Fitting a nanobody to a DUF3630 family protein

How does a binder grip a surface that is partly oily and partly charged? This site on a DUF3630 family protein from Chitinophagaceae spans helix and strand, setting aromatic rings among polar and charged side chains. The binder, a nanobody, has to cover the rings while finding partners for polar groups that lose their water.

Target sequence: MRPNDYNTNTTIIDDNATLQQFYGLTNELSRIRKVRFTSKHDEIDNIEWNFKYRGYPLSLNYSIYSGVTLTPQNSKDAKVVIELAGKLKSKTAHQ

Starting nanobody: EVQLVESGGGVVQPGGSLRLSCVASRITVSGRIMAWYRQTPGNQRDWLATIFIRDITEYADSVKGRFTVSRDNAKNTVYLQMNSLRPEDTALYYCRDEETDYWGQGTLVTVSS

Backbone model:
């Protein structure tokens, strides 16, 4: 199996974000209905914050190289990611 | 410089409770995303709980229902109420201002008979 297929379902939220902007997005994510955080992995270059949205397990990721992305933990849930990404981008666009 | 001072750790029996405090200076905790982490020897720090702006709270699944994060803006203090403590909760507990990545020295919690 080729492992590179993971990233075909990843949605870029902000490819030029700072860490402060990442945490601002997490604050907005916390205000969206049916979002429940579950775990967080903090590494030197990357933060992975796992949560469920409408019961679907997703990850909000920060990388110092690629910014903020949203990824489904199950590849079948790409439409849920696109829906949620639209809500997050709408909130940042109104700012 | 931001300073975060954790306190309230101690020795407690299994099933017991403790309340940890994190007193902040040079920031106002009500405007910050504040969090609690813990660390056991030889391991990375584990995220436990976050209190977001407007007091929305989120928890790691391992502590949900047992731990509660809150803040008192008048005292510029963040709390972690820990109930139903277990031996595996033994750790050094840290408060963090997520946006500045500042860490304190921590407060030790030991759960043992």
């Amino acid at each position: 199996m080729r492992p590179n297929d993971y990233n075909t379902n990843t949605t870029i939220i902000d490819d030029n974000a700072t860490l402060q902007q990442f945490y601002g997005l997490t604050n907005e994510l916390s205000r969206i209905r049916k979002v429940r955080f579950t775990s967080k992995h903090d590494e030197i270059d990357n933060i992975e914050w796992n949560f469920k949205y409408r019961g679907y397990p997703l990850s909000l990721n920060y990388s110092i190289y690629s910014g903020v992305t949203l990824t489904p933990q199950n590849s079948k849930d790409a439409k849920v990611v696109i829906e949620l990404a639209g809500k997050l981008k709408s909130k940042t666009a109104h700012q | 410089e931001v300073q975060l001072v954790e306190s309230g750790g101690g020795v407690v029996q299994p099933g017991g409770s403790l309340r940890l405090s994190c007193v902040a200076s040079r920031i106002t905790v009500s405007g910050r995303i504040m969090a609690w982490y813990r660390q056991t020897p030889g391991n990375q720090r584990d995220w436990l709980a976050t209190i977001f702006i407007r007091d929305i709270t989120e928890y790691a699944d391992s502590v949900k229902g047992r731990f509660t994060v809150s803040r008192d803006n008048a005292k510029n203090t963040v709390y972690l109420q820990m109930n139903s403590l277990r031996p595996e909760d033994t750790a050094l507990y840290y408060c963090r201002d997520e946006e500045t990545d500042y860490w304190g020295q921590g407060t030790l919690v030991t759960v043992s008979s």

Every structure and binding effect here is computed, with nothing measured. Numbering runs sequentially along each chain, without an antibody scheme. Each variant makes its replacements in the incumbent, the best nanobody so far, and is compared with it.

Glu98, in the binder's CDR3, rests on target Tyr23 and forms a salt bridge with Lys40, near the like-charged Asp42. Is p.Glu98Asp predicted to be the better binder? No, it is predicted to be far worse, with no reliable bound arrangement. The shorter acid may fall short of Lys40, with nothing here to offset the loss.

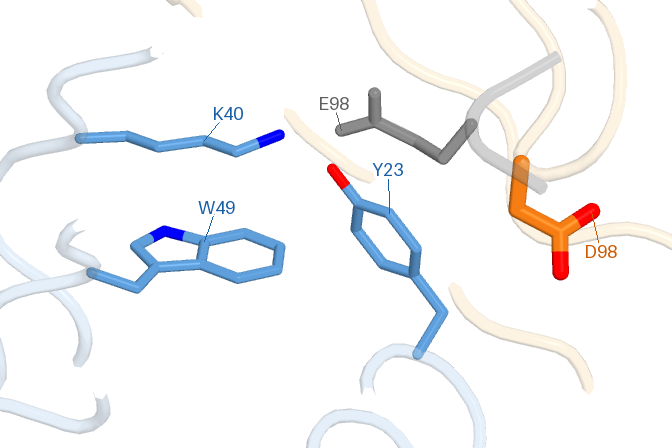
Here p.Glu98Asp is overlaid on the earlier pose near target Tyr23 and Lys40, with the old side chain gray, the new one orange and target residues blue. In every panel, a dashed line is a polar contact in that particular model; the description keeps to bonds found in a majority of the models.

Ile56 of CDR2 lies against Ser30 and Arg31 on the target's helix. Does p.Ile56Leu outperform the incumbent? No, it underperforms badly in the prediction, and its placement is uncertain. Both side chains are equally large and oily, so the position of the branch may matter.

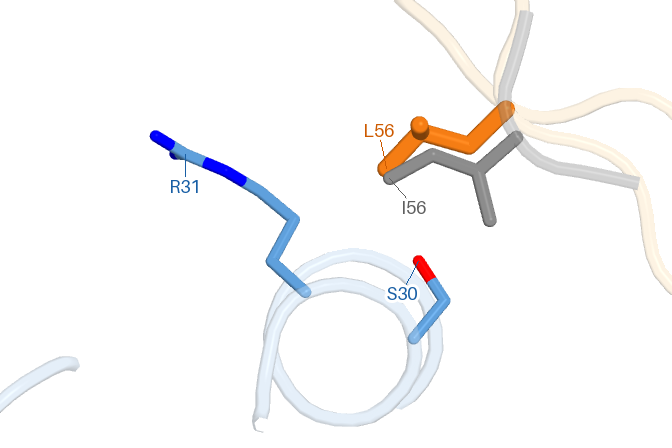
The p.Ile56Leu replacement is shown beside target Ser30 and Arg31.

Glu58 of CDR2 touches target Phe37 and hydrogen-bonds to its backbone. Would the nanobody bind better or worse after p.Glu58Pro? Worse, as modelled. Proline still touches Phe37, but that bond is gone, as are the backbone bonds from binder Ile53 to target Asn27 and from binder Asp61 to target Thr38. Losses on both sides suggest that the rigid ring distorts the binder's backbone.

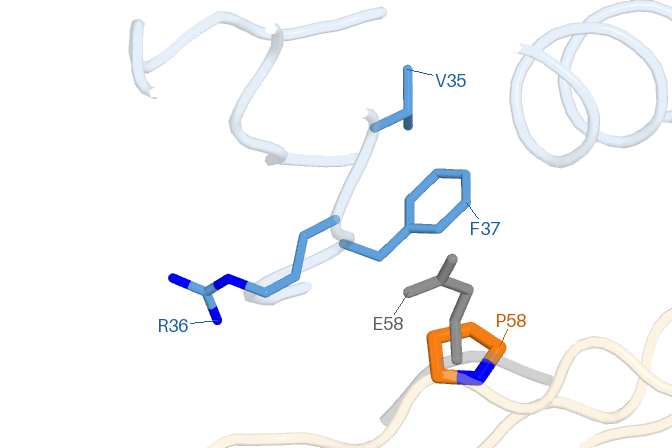
The p.Glu58Pro replacement is shown beside target Arg36 and Phe37.

Phe52 of CDR2 nestles among target Thr26, Asn27, Ser30, Phe37 and Trp49, while Arg96 of CDR3 pairs with target Asp42 near Lys40. Is p.Phe52Tyr/p.Arg96His expected to bind better? No, far worse, and no convincing complex emerges. The hydroxyl could crowd the pocket, or histidine could forfeit the salt bridge, but the pair hides which matters.

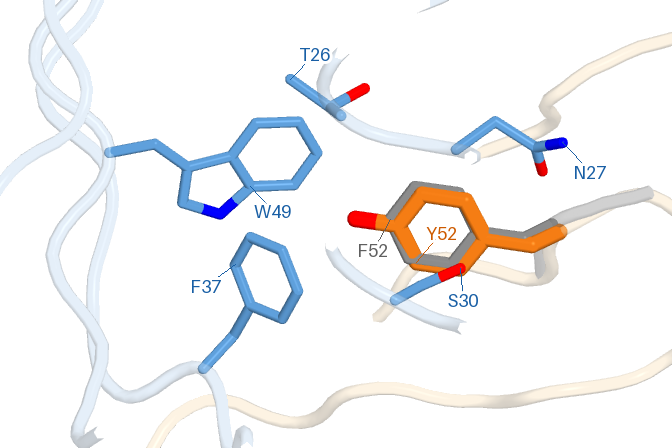
Here p.Phe52Tyr is overlaid on the earlier pose near target Phe37 and Trp49.

Arg54 of CDR2 sits near another positive charge, target Arg31, and binder Arg96 bridges to Asp42. Does p.Arg54Gln/p.Arg96Leu beat the incumbent? No, it is predicted to fall far behind, without a dependable pose. Any relief from repulsion may be outweighed by putting an oily leucine beside charged groups, though neither replacement is tested alone.

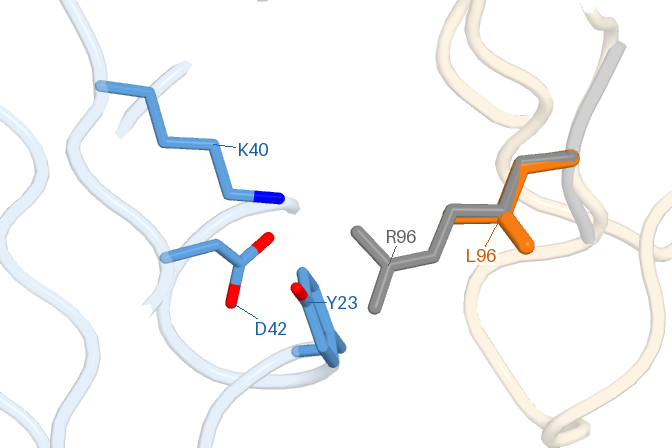
Here p.Arg96Leu is overlaid on the earlier pose near target Lys40 and Asp42.

Ile33 of CDR1 and Glu98 both lean on target Tyr23, with the glutamate also holding Lys40. Would binding be better or worse after p.Ile33Asn/p.Glu98Gln? Much worse, by computation, and the docking is unresolved. The variant gives up both an oily contact and a charge pair, and either loss could be responsible.

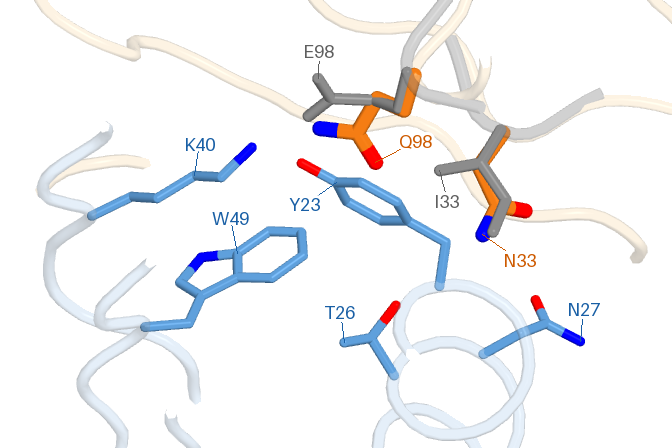
Here p.Ile33Asn/p.Glu98Gln is overlaid on the earlier pose near target Tyr23 and Lys40.

Binder Phe52 and Ile56 together cover the target's helix around Ser30. Is p.Phe52Tyr/p.Ile56Leu predicted to be the better binder? No, far worse, with no trustworthy placement. Leucine alone already does this much harm, so we learn little about tyrosine.

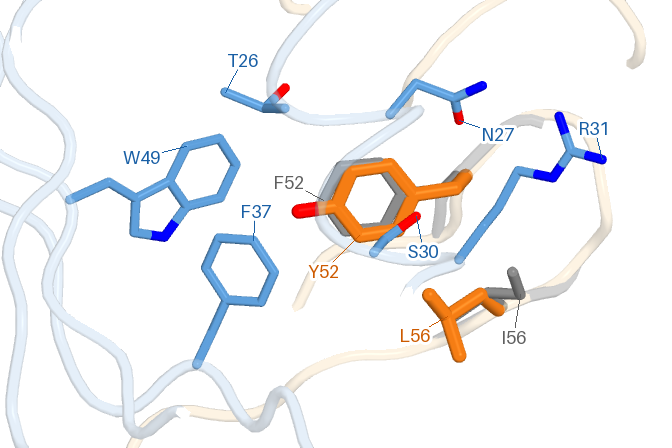
Here p.Phe52Tyr/p.Ile56Leu is overlaid on the earlier pose near target Ser30, Arg31 and Phe37.

Binder Ile33 offers target Tyr23 a purely hydrocarbon surface. Does p.Ile33Asp outperform the incumbent? No, it is expected to underperform severely, and the model cannot settle on a complex. A short, charged side chain probably pays to shed water without reaching a good partner.

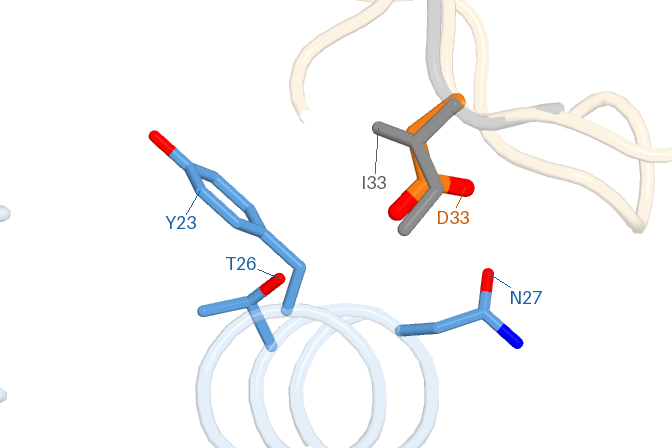
Here p.Ile33Asp is overlaid on the earlier pose near target Tyr23, Thr26 and Asn27.

The same Ile33 has target Tyr23 as its only contact. Would the nanobody bind better or worse after p.Ile33Gln? Better, the prediction says. Glutamine hydrogen-bonds to the target's Tyr23 backbone, Thr26 and Asn27, and touches Trp49, while binder Glu58 gains contact with target Arg36. A longer, neutral amide seems to reach polar partners that isoleucine cannot use. This variant becomes the incumbent.

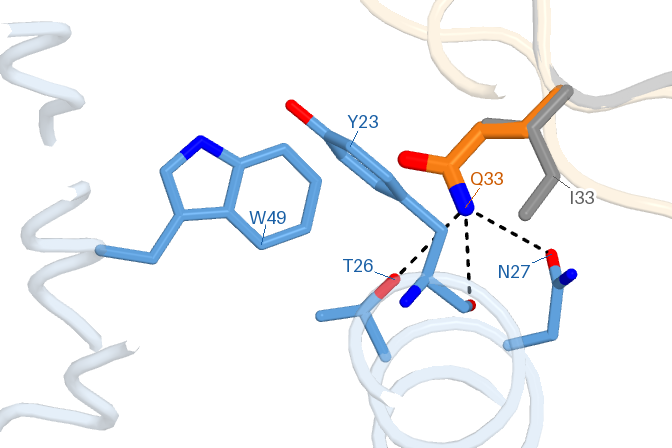
The p.Ile33Gln replacement is shown among target Tyr23, Thr26, Asn27 and Trp49.

With Gln33 installed, binder Glu98 still touches target Tyr23 and pairs with Lys40. Is p.Glu98Asp predicted to bind better in this setting? No, far worse again, with no clear pose. Gln33 apparently does not make up for the shortened reach.

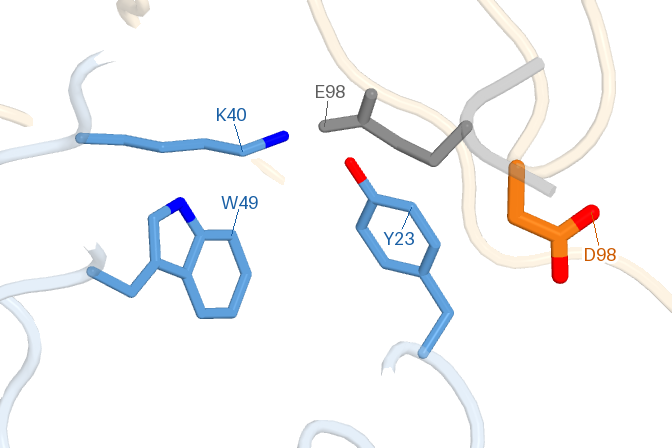
Here p.Glu98Asp is overlaid on the earlier pose near target Tyr23, Lys40 and Trp49.

Binder Phe52 fills the space between the target's helix and its Phe37 and Trp49 rings, whereas Tyr59 of CDR2 only grazes target Phe37 and Thr38. Does p.Phe52Trp/p.Tyr59Asn outdo the incumbent? No, it trails far behind in the calculation, with no credible docking. Tryptophan may be too bulky, although losing Tyr59 could also unsettle the nanobody.

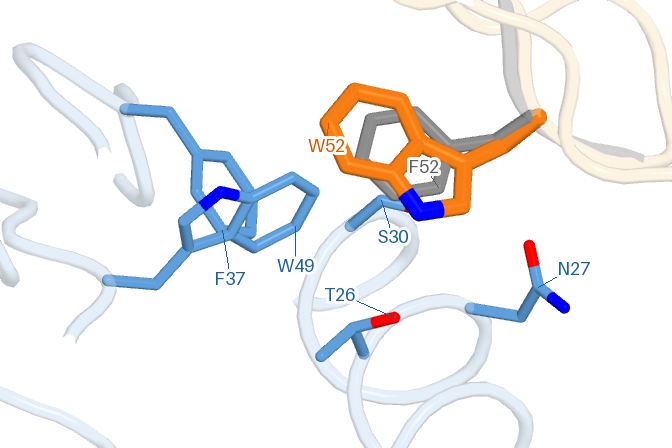
Here p.Phe52Trp is overlaid on the earlier pose near target Thr26, Phe37 and Trp49.

Binder Glu58 now lies against target Arg36 and Phe37, keeping its bond to the Phe37 backbone. Would binding be better or worse after p.Glu58Gly? Better, as computed. Glycine merely brushes Phe37, and binder Lys64 picks up contact with target Arg36. The contacts do not readily explain the gain, but given the proline result, backbone freedom may count for more than the hydrogen bond. Gly58 joins Gln33 in the incumbent.

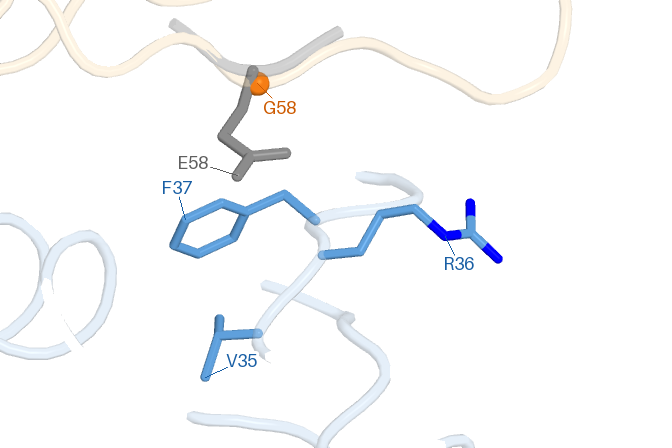
The p.Glu58Gly replacement is shown beside target Arg36 and Phe37.

Ile53 of CDR2 touches target Asn27 and bonds to it through the binder's backbone. Is p.Ile53Val predicted to be the better binder? No, it is predicted comparable. Valine keeps both interactions, so the extra carbon probably adds little. The incumbent retains isoleucine.

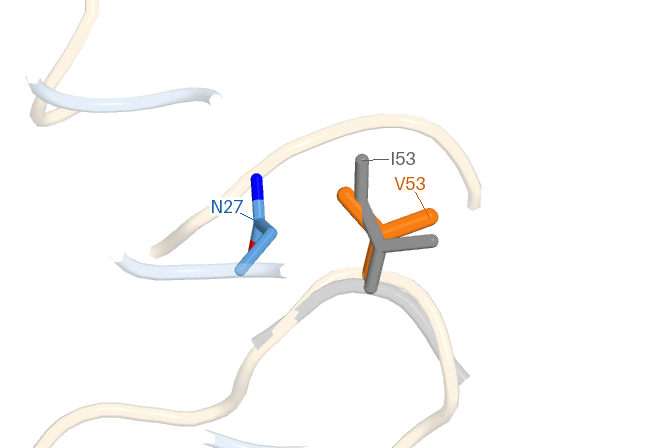
The p.Ile53Val replacement is shown beside target Asn27.

Binder Ile56 covers target Ser30 and Arg31, and binder Arg96 pairs with Asp42. Does p.Ile56Met/p.Arg96Glu outperform the incumbent? No, it is modelled as much weaker, with no definite pose. Methionine lacks isoleucine's branched shape and glutamate would face another acid, so either could be at fault.

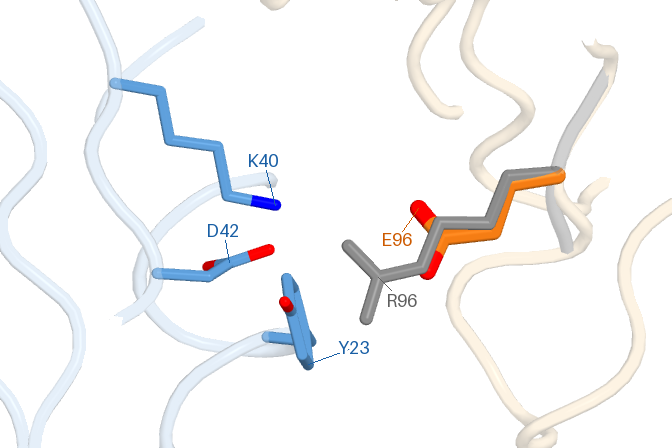
Here p.Arg96Glu is overlaid on the earlier pose near target Lys40 and Asp42.

Binder Arg54 now touches target Arg31 despite their like charges, and binder Glu98 contacts Tyr23 and Lys40. Would the nanobody bind better or worse after p.Arg54Gln/p.Glu98Val? Far worse, in the prediction, and it cannot be placed reliably. Valine cannot pair with lysine, but the removal of Arg54 may also contribute.

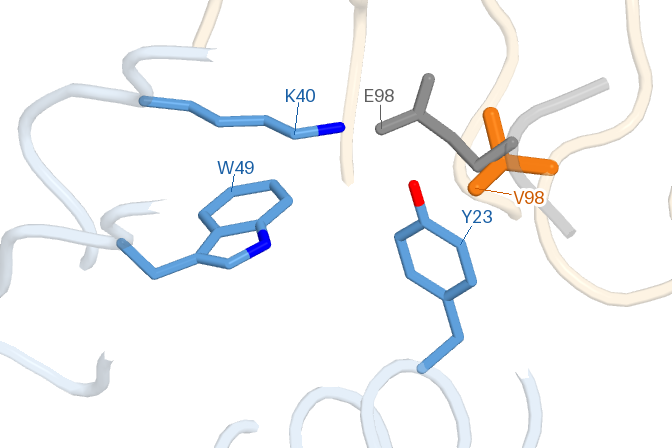
The p.Glu98Val replacement is shown near target Tyr23, Lys40 and Trp49.

In CDR3, Glu98 and Glu99 both rest on target Tyr23, and the former bridges to Lys40. Is p.Glu98Asp/p.Glu99Leu predicted to be the better binder? Yes, it is predicted better. Asp98 keeps Tyr23 but loses the bridge, while Leu99 spreads across target Leu19, Gln20 and Tyr23. Binder Arg96 leaves target Lys40 and Asp42, and Gln33 loses its bond to the Tyr23 backbone. Since Asp98 alone fares badly in earlier incumbents, leucine's oily contact plausibly outweighs these losses, though it is never tested by itself. Both replacements are kept.

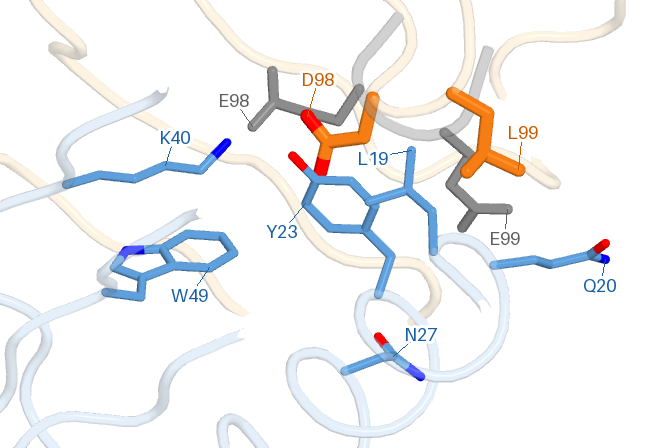
The p.Glu98Asp/p.Glu99Leu pair is shown near target Leu19, Gln20, Tyr23 and Lys40.

The best design overall is therefore p.Ile33Gln/p.Glu58Gly/p.Glu98Asp/p.Glu99Leu, predicted to bind far better than the start, with a confidently modelled interface.

Final nanobody: EVQLVESGGGVVQPGGSLRLSCVASRITVSGRQMAWYRQTPGNQRDWLATIFIRDITGYADSVKGRFTVSRDNAKNTVYLQMNSLRPEDTALYYCRDDLTDYWGQGTLVTVSS

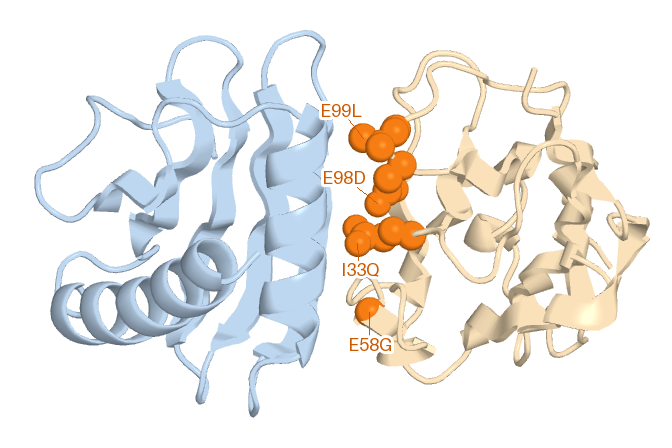
The whole final complex has the target in pale blue, the binder in pale orange and the changed side chains as orange spheres.

So what does this target want? Along its helix, the predictions favor a long, neutral amide at binder position 33, bonding to target Thr26, and leucine at 99, alongside Asp98, covering target Leu19, Gln20 and Tyr23. They favor keeping Phe52 in the central pocket and Ile56 against target Ser30 and Arg31, while isoleucine or valine serves at 53. Beside the target's strand they prefer glycine at 58. The nanobody framework also contributes, though these residues are never varied: Trp47 meets target Trp49, Tyr37 bonds to target Lys40 and Asp42, and Asp61 pairs with target Arg36.

The predictions disfavor aspartate at binder position 33, leucine at 56 and proline at 58. Larger rings at 52 and replacements at 54 or 96 look risky, but appear only in pairs. Shortening Glu98 is disfavored on its own, and the CDR3 salt bridges seem dispensable only when another contact takes their place.